A proline, its side chain closed into a nonpolar ring, sits just ahead of a short helix on the bacterial enzyme pyridoxamine 5'-phosphate oxidase. Together with nearby strands and an arginine-bearing loop, it formed the site for a designed nanobody. All structures and binding outcomes described here were computed, not measured.

Target sequence: MPDRRDDVLEYLDNHNVATLATVGPDGPWAAAVFYCNDGFALEFLSSPRSRHVQNLTHNSRCSAAIHEDYRGWTEIRGIQIEGVVRVLTDTRRAAAIARYESKFPMIRPDQAAEPIRAALERVEWYELIADRCFFTDNSLGFGHRDEIAVS

Starting nanobody: QVQLVESGGGLVQAGDSLTLSCAASGRTDDVEFMGWFRQHPGKEREFVASIDLYSGSTYYADSVKGRFTISRDDVKNMVYLQMNSLKPEDTAVYYCAAYGIQRLIGGLKNAAYWGQGTQVTVSS

This is the structural model for those sequences.
């Protein structure tokens, strides 16, 4: 059978936004973040004051969905990830920042506009570490979905 | 989850002043900036002014710099746009917007929360 790991990694590389599903005292919350990836780990920045980060402080379990706005069901392709979110520090943080800046050059120190630079001083860096990953590809049949080995 | 309500629009003559107000309510956990955009007939929304709610720093489009002033009242959760020396080309629907870092990365014209808009008409 074809190895779908490379297809998923390519999909992650070619997309920019993940919708995070988090749970807190006020119930579930969906929030879109721009991400980069290190393999199946999704890396993102957010304000610690955001609802999704406050939720993750209470419960680090998180799922994420990555997909496009498709016009018809036969075009649907998408990734779902389940896992846990951690704060990035030290070497892991520096590596994630480098990957993120490569993907989103508008946040590089030499390119960022002042509102972006000010907002960047207020963020922390996070990584969703995948436990399970699923790839939906309706071009292979209605509801075709594979579970992808993440390790 | 943030609601924004604009007020203060109207019909004025060139050279006049107006103050627009924006009342914010609801959950503001991911709001770092508030600002104003405007939409001329048949055109896309364009940035006018914003204020960083943490630092108080203000930012303006070149077309309004020196004429418009953005300010806030944190106690009332209000943001104001003082518009002086109005010109016919300032005629537009003005929208209050609230946003954070994710919308800044994706572009300011795609602010996360919008008001319903208030019409400003400047006659010559």
């Amino acid at each position: 059978m074809p190895d779908r790991r490379d297809d998923v990694l390519e999909y992650l590389d070619n997309h920019n936004v993940a919708t995070l599903a988090t749970v807190g005292p006020d119930g579930p919350w969906a929030a879109a973040v721009f991400y980069c990836n290190d393999g199946f780990a999704l890396e993102f920045l957010s304000s610690p004051r955001s609802r999704h980060v406050q939720n993750l402080t209470h419960n680090s379990r998180c799922s994420a969905a990555i997909h496009e706005d498709y016009r018809g069901w036969t075009e649907i392709r998408g990734i779902q990830i389940e896992g846990v979110v951690r704060v990035l520090t030290d070497t892991r943080r520096a590596a994630a920042i480098a990957r993120y800046e490569s993907k989103f050059p508008m946040i590089r120190p030499d390119q960022a506009a002042e509102p972006i630079r000010a907002a960047l001083e207020r963020v922390e860096w996070y990584e969703l570490i995948a436990d399970r990953c699923f790839f939906t590809d309706n071009s292979l049949g209605f509801g075709h979905r594979d579970e992808i080995a993440v390790s | 989850q943030v609601q924004l309500v604009e007020s203060g629009g109207g019909l004025v003559q060139a050279g006049d002043s107006l103050t627009l107000s924006c009342a914010a309510s609801g959950r503001t956990d991911d709001v770092e900036f508030m600002g104003w955009f405007r939409q001329h007939p048949g055109k896309e929304r364009e940035f006018v002014a914003s204020i960083d709610l943490y630092s108080g720093s203000t930012y303006y489009a070149d077309s309004v710099k020196g004429r418009f002033t953005i300010s806030r009242d944190d106690v009332k959760n209000m943001v104001y746009l003082q518009m002086n020396s109005l010109k016919p080309e300032d005629t537009a629907v003005y929208y209050c917007a609230a946003y954070g870092i994710q919308r800044l990365i994706g572009g300011l014209k795609n602010a996360a929360y919008w008001g319903q808009g208030t019409q400003v008409t400047v006659s010559s």

Residues are numbered sequentially along each chain, not by an antibody scheme. Every substitution was made in the binder, on the best design so far.

## Variant 1: D52E

In CDR2, D52 formed a salt bridge with target R122. When D52E was introduced, the predicted complex was far weaker. The glutamate kept the bridge, but the binder shifted, and its Q1 and R27 lost contact with target R51. In this setting, the extra methylene may have been accommodated only by moving the binder.

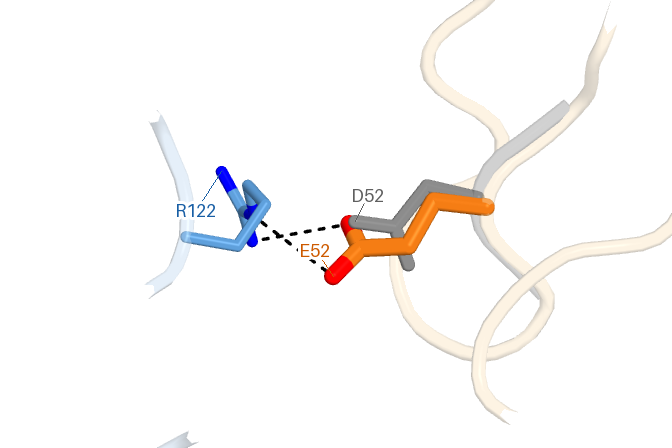
D52E beside target R122, with the old binder laid onto the new pose, the old side chain gray, the new one orange and target residues blue. Each close-up shows one of several predicted models, with close polar atoms joined by dashes; some don't hold up in repeat predictions, and the text doesn't count them.

## Variant 2: L104F

L104, in CDR3, rested against target P115 and I116. Variant L104F was predicted to be strongly affinity-lowering. The phenylalanine retained I116 but lost P115, and the pose changed. A rigid ring probably fitted this nonpolar patch less well than leucine.

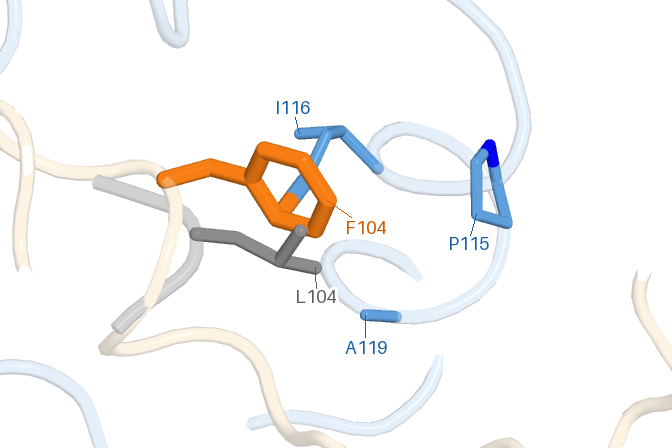
L104F with target P115, I116 and A119.

## Variant 3: R27K+D30I+L104V

In CDR1, R27 paired with target D26 and lay against the like-charged R51, while D30 touched target S50. L104 covered target P115 and I116. In this binder, R27K+D30I+L104V greatly reduced predicted binding. No reliable pose emerged, so neither the new contacts nor the responsible substitution could be identified.

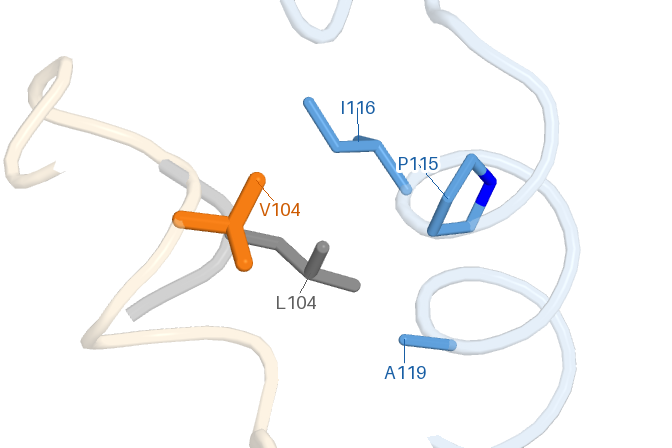
L104V with target P115, I116 and A119.

## Variant 4: R27E+Y54R+G106S

R27 paired with target D26. Y54, in CDR2, lay against target R49 and R122 and hydrogen-bonded to R49, while G106, in CDR3, grazed target F34. In silico, the affinity of R27E+Y54R+G106S was on par with the best design so far, and the variant was not kept.

Both E27 and R54 now faced like charges. However, S106 settled against target F34, and binder D29 and Q102 gained hydrogen bonds to target R49 and S46. These gains may have offset the repulsion.

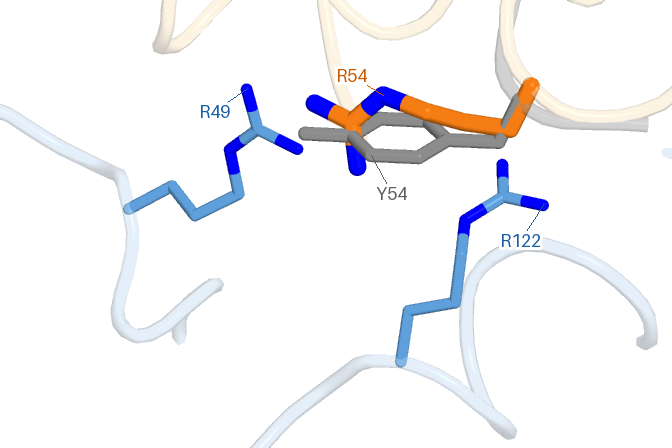
Y54R with target R49 and R122.

## Variant 5: I105F

I105, in CDR3, nestled among target F34, Y100 and I107. When I105F was introduced, the modelled complex was weaker. The ring kept those neighbors and also reached target L45 and M106, so lost contacts did not explain the result. The hydrophobic pocket may have suited isoleucine's shape better.

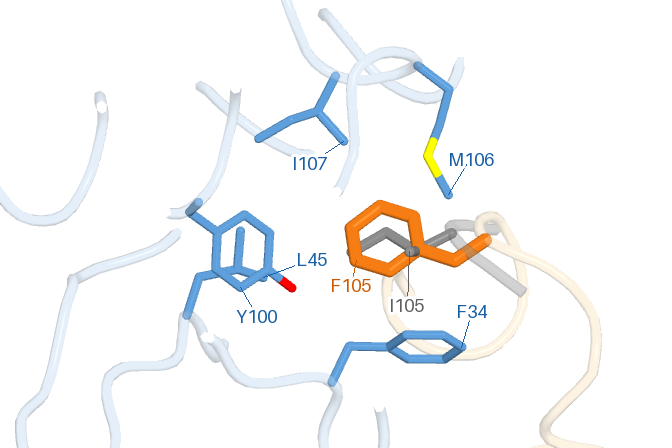
I105F among target F34, L45, Y100, M106 and I107.

## Variant 6: R103G

R103, in CDR3, had no steady contact with the target. Variant R103G was predicted to be affinity-enhancing and became the best design so far. The glycine made no lasting contact either, but binder I105 now reached target L45 and F104, while binder Q1 lost its hydrogen bond to target R51. Greater backbone freedom may have let the loop seat I105 more fully.

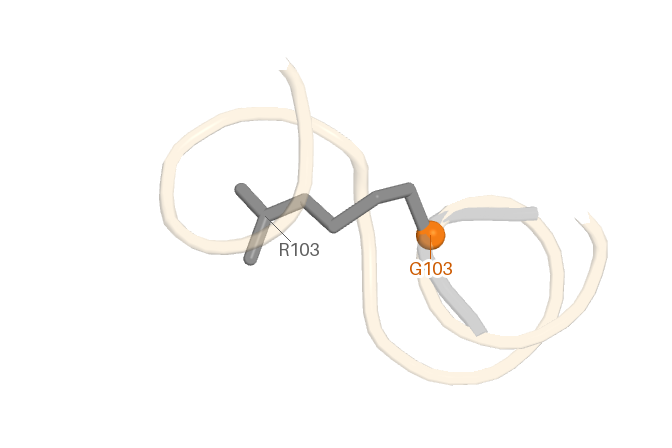
R103G, with no target residue close enough to be drawn.

## Variant 7: Y59G+L104A+G106D

Y59, in CDR2, lay against target E114 and P115, L104 met target P115 and I116, and G106 skimmed target F34. In this binder, Y59G+L104A+G106D reduced predicted binding. G59 lost steady contact, A104 reached only P115, and D106 lay against F34. Lost nonpolar surface and a charge beside an aromatic ring were both plausible costs, but could not be separated.

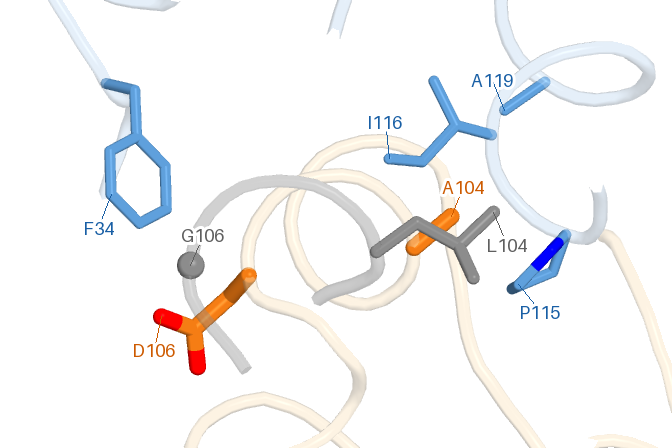
L104A and G106D with target F34, P115, I116 and A119.

## Variant 8: R27K+D52E+Y54L

R27 and D52 formed salt bridges with target D26 and R122, respectively, and Y54 touched target R49 and R122. In silico, the affinity of R27K+D52E+Y54L fell far below that of the best design so far.

K27 had no stable partner, and L54 touched R49 without a hydrogen bond. E52 still paired with R122, but binder E32 no longer did. The lost polar interactions may have contributed, though no one substitution could be blamed.

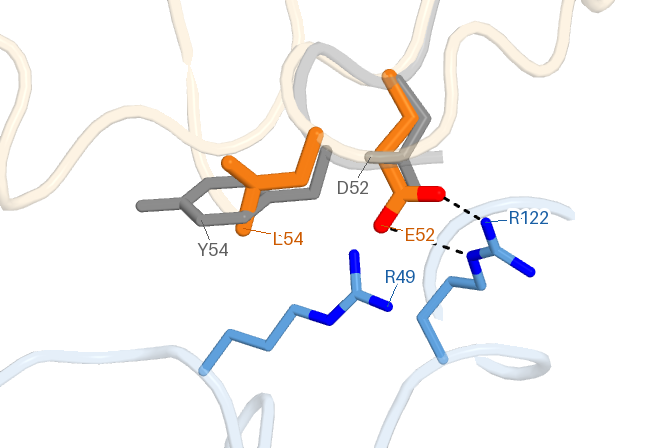
Y54L and D52E with target R49 and R122, the old binder laid onto the new pose.

## Variant 9: R27M+Y59R+I101V

R27 paired with target D26, Y59 touched target E114 and P115, and I101, in CDR3, met target L45, A119 and L120. When R27M+Y59R+I101V was introduced, the predicted complex was about as tight as before, and the variant was set aside.

M27 lacked steady contact, R59 formed salt bridges with target E114 and E121, and V101 touched target L45 and V123. Binder I105 lost target L45 and I107. The new charge pairs may have balanced the losses.

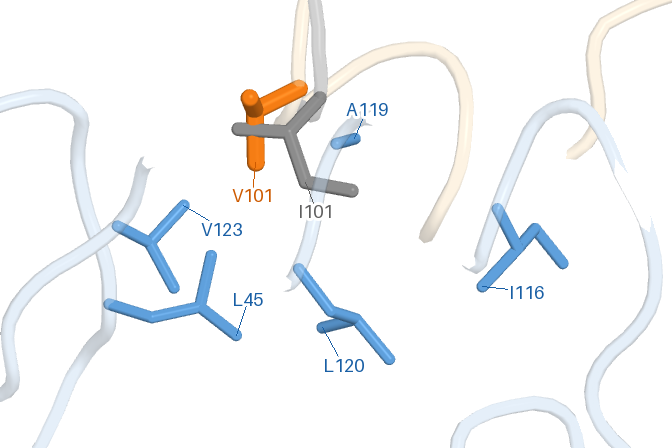
I101V with target L45, I116, A119, L120 and V123.

## Variant 10: D52E+Y54L+L108G

D52 paired with target R122, Y54 lay against target R49 and R122, and L108, in CDR3, had no steady target contact. Variant D52E+Y54L+L108G was predicted to be affinity-enhancing and, with R103G retained, became the best design so far.

The binder adopted a different pose. E52 hydrogen-bonded to target S47 and lay along R49, L54 touched target S50, and G108 brushed target M106 and I116. Binder R27 left target D26 and R51, while framework F37 met target E114 and P115.

The same CDR2 pair had fared poorly alongside R27K. Removing the leucine at 108 may have allowed a pose that suited the pair, but L108G was never tested alone.

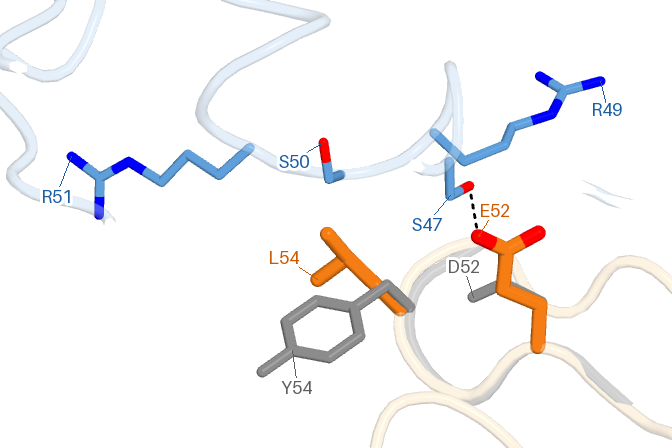
Y54L and D52E with target S47, R49, S50 and R51, the old binder laid onto the new pose.

## Variant 11: I105A

I105 now sat among target F34, L45, Y100 and F104. In this binder, I105A sharply reduced predicted binding. Alanine touched only F34 and Y100, probably leaving the pocket underfilled. Taken with I105F, this suggested a preference for an intermediate size.

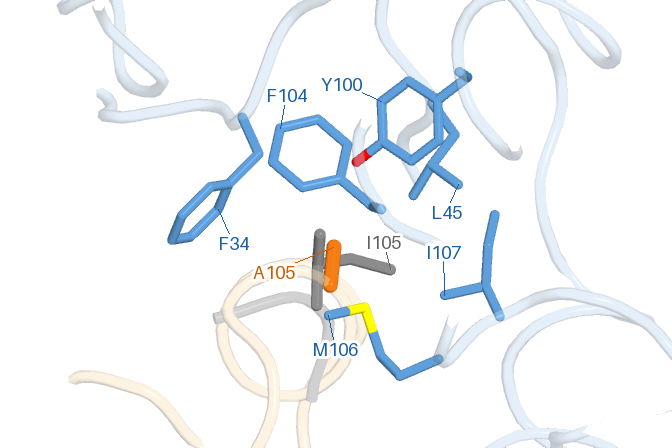
I105A with target F34, L45, Y100, F104, M106 and I107.

## Variant 12: G108H

G108 lightly touched target M106 and I116. In silico, the G108H variant's affinity declined steeply relative to the best design so far. Histidine found no steady partner, the pose shifted, and binder F37 lost target E114 and P115. The previous arrangement apparently left little room for a bulky side chain here.

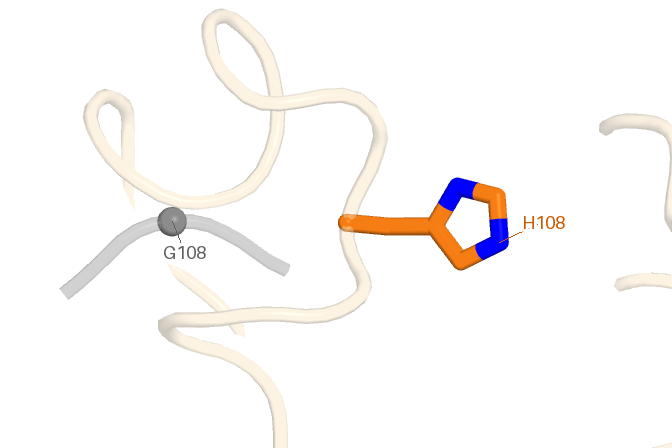
G108H, with the old binder laid onto the new pose and no target residue close enough to be drawn.

## Variant 13: K109N

K109, in CDR3, made only glancing contact with the target stretch from A113 to I116. When K109N was introduced, the modelled complex was much weaker. Asparagine lost that contact, and the binder moved, separating its F37 from target E114 and A118. Lysine's reach, or its charge near E114, may have steadied the pose.

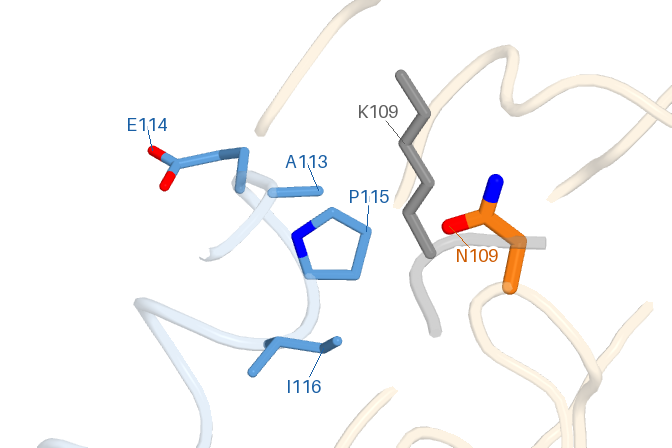
K109N with target A113, E114, P115 and I116.

## Variant 14: L54T+L104M+A112I

L54 touched target S50, L104 met target P115 and I116, and A112, in CDR3, lay against P115. Variant L54T+L104M+A112I was predicted to be strongly affinity-lowering. In a shifted pose, T54 touched target R49, M104 kept leucine's partners, and I112 had no steady contact. Isoleucine may have been too bulky beside the proline, although its effect was not isolated.

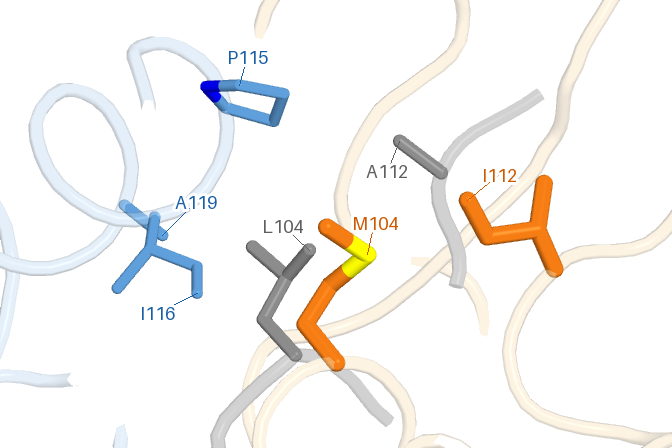
L104M and A112I with target P115, I116 and A119.

## Variant 15: G106V

G106 lay just within reach of target F34. In this binder, G106V greatly reduced predicted binding. Valine made fuller contact with F34, but binder E44 lost its salt bridge to target R117, and binder Y99 lost target A119. Since serine had been tolerated in an earlier combination, the branched side chain may have strained the loop.

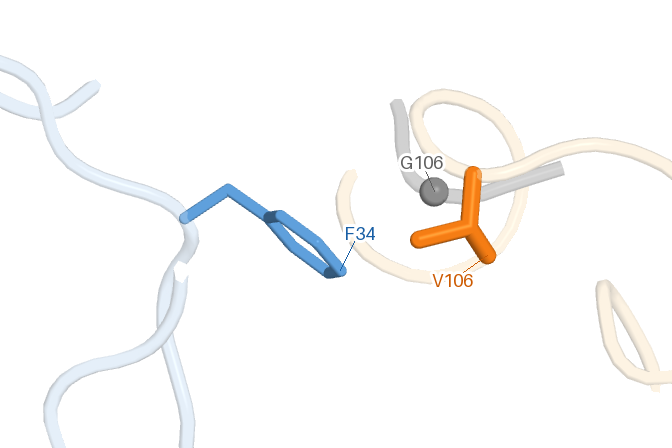
G106V with target F34.

## The design and its target

The best design overall was variant 10, carrying D52E+Y54L+R103G+L108G. Its predicted binding was far better than that of the starting nanobody, and its interface was modelled with confidence.

Final sequence: QVQLVESGGGLVQAGDSLTLSCAASGRTDDVEFMGWFRQHPGKEREFVASIELLSGSTYYADSVKGRFTISRDDVKNMVYLQMNSLKPEDTAVYYCAAYGIQGLIGGGKNAAYWGQGTQVTVSS

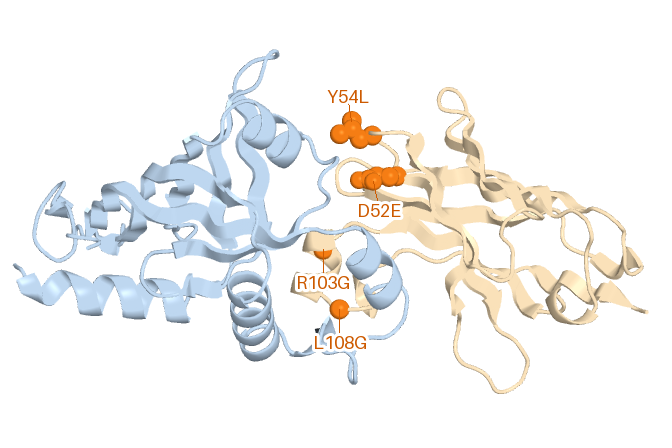
The final complex, with the target pale blue, the binder pale orange and side chains that differ from the start as orange spheres.

The predictions favored a hydrophobic core supplied by CDR3: isoleucine at binder position 105 among target F34, L45, Y100 and F104, and leucine at 104 against target P115 and I116. Binder Q102, never varied, hydrogen-bonded to the backbone of target F34 and L45. Binder F37, Y99, A112 and W114 surrounded target P115 with nonpolar surface.

At the edges, the favored pose paired binder E44 with target R117, laid binder F33 and Y59 against target R122, and placed binder E52 and L54 along the target loop from S47 to S50. That CDR2 pair was favored only in the company of G108.

Within CDR3, the predictions also favored glycine at 103, 106 and 108 and lysine at 109, although these touched the target lightly or not at all. They argued against phenylalanine at 104 or 105, alanine at 105, valine at 106, histidine at 108 and asparagine at 109, and against assuming that an added contact improves the whole fit.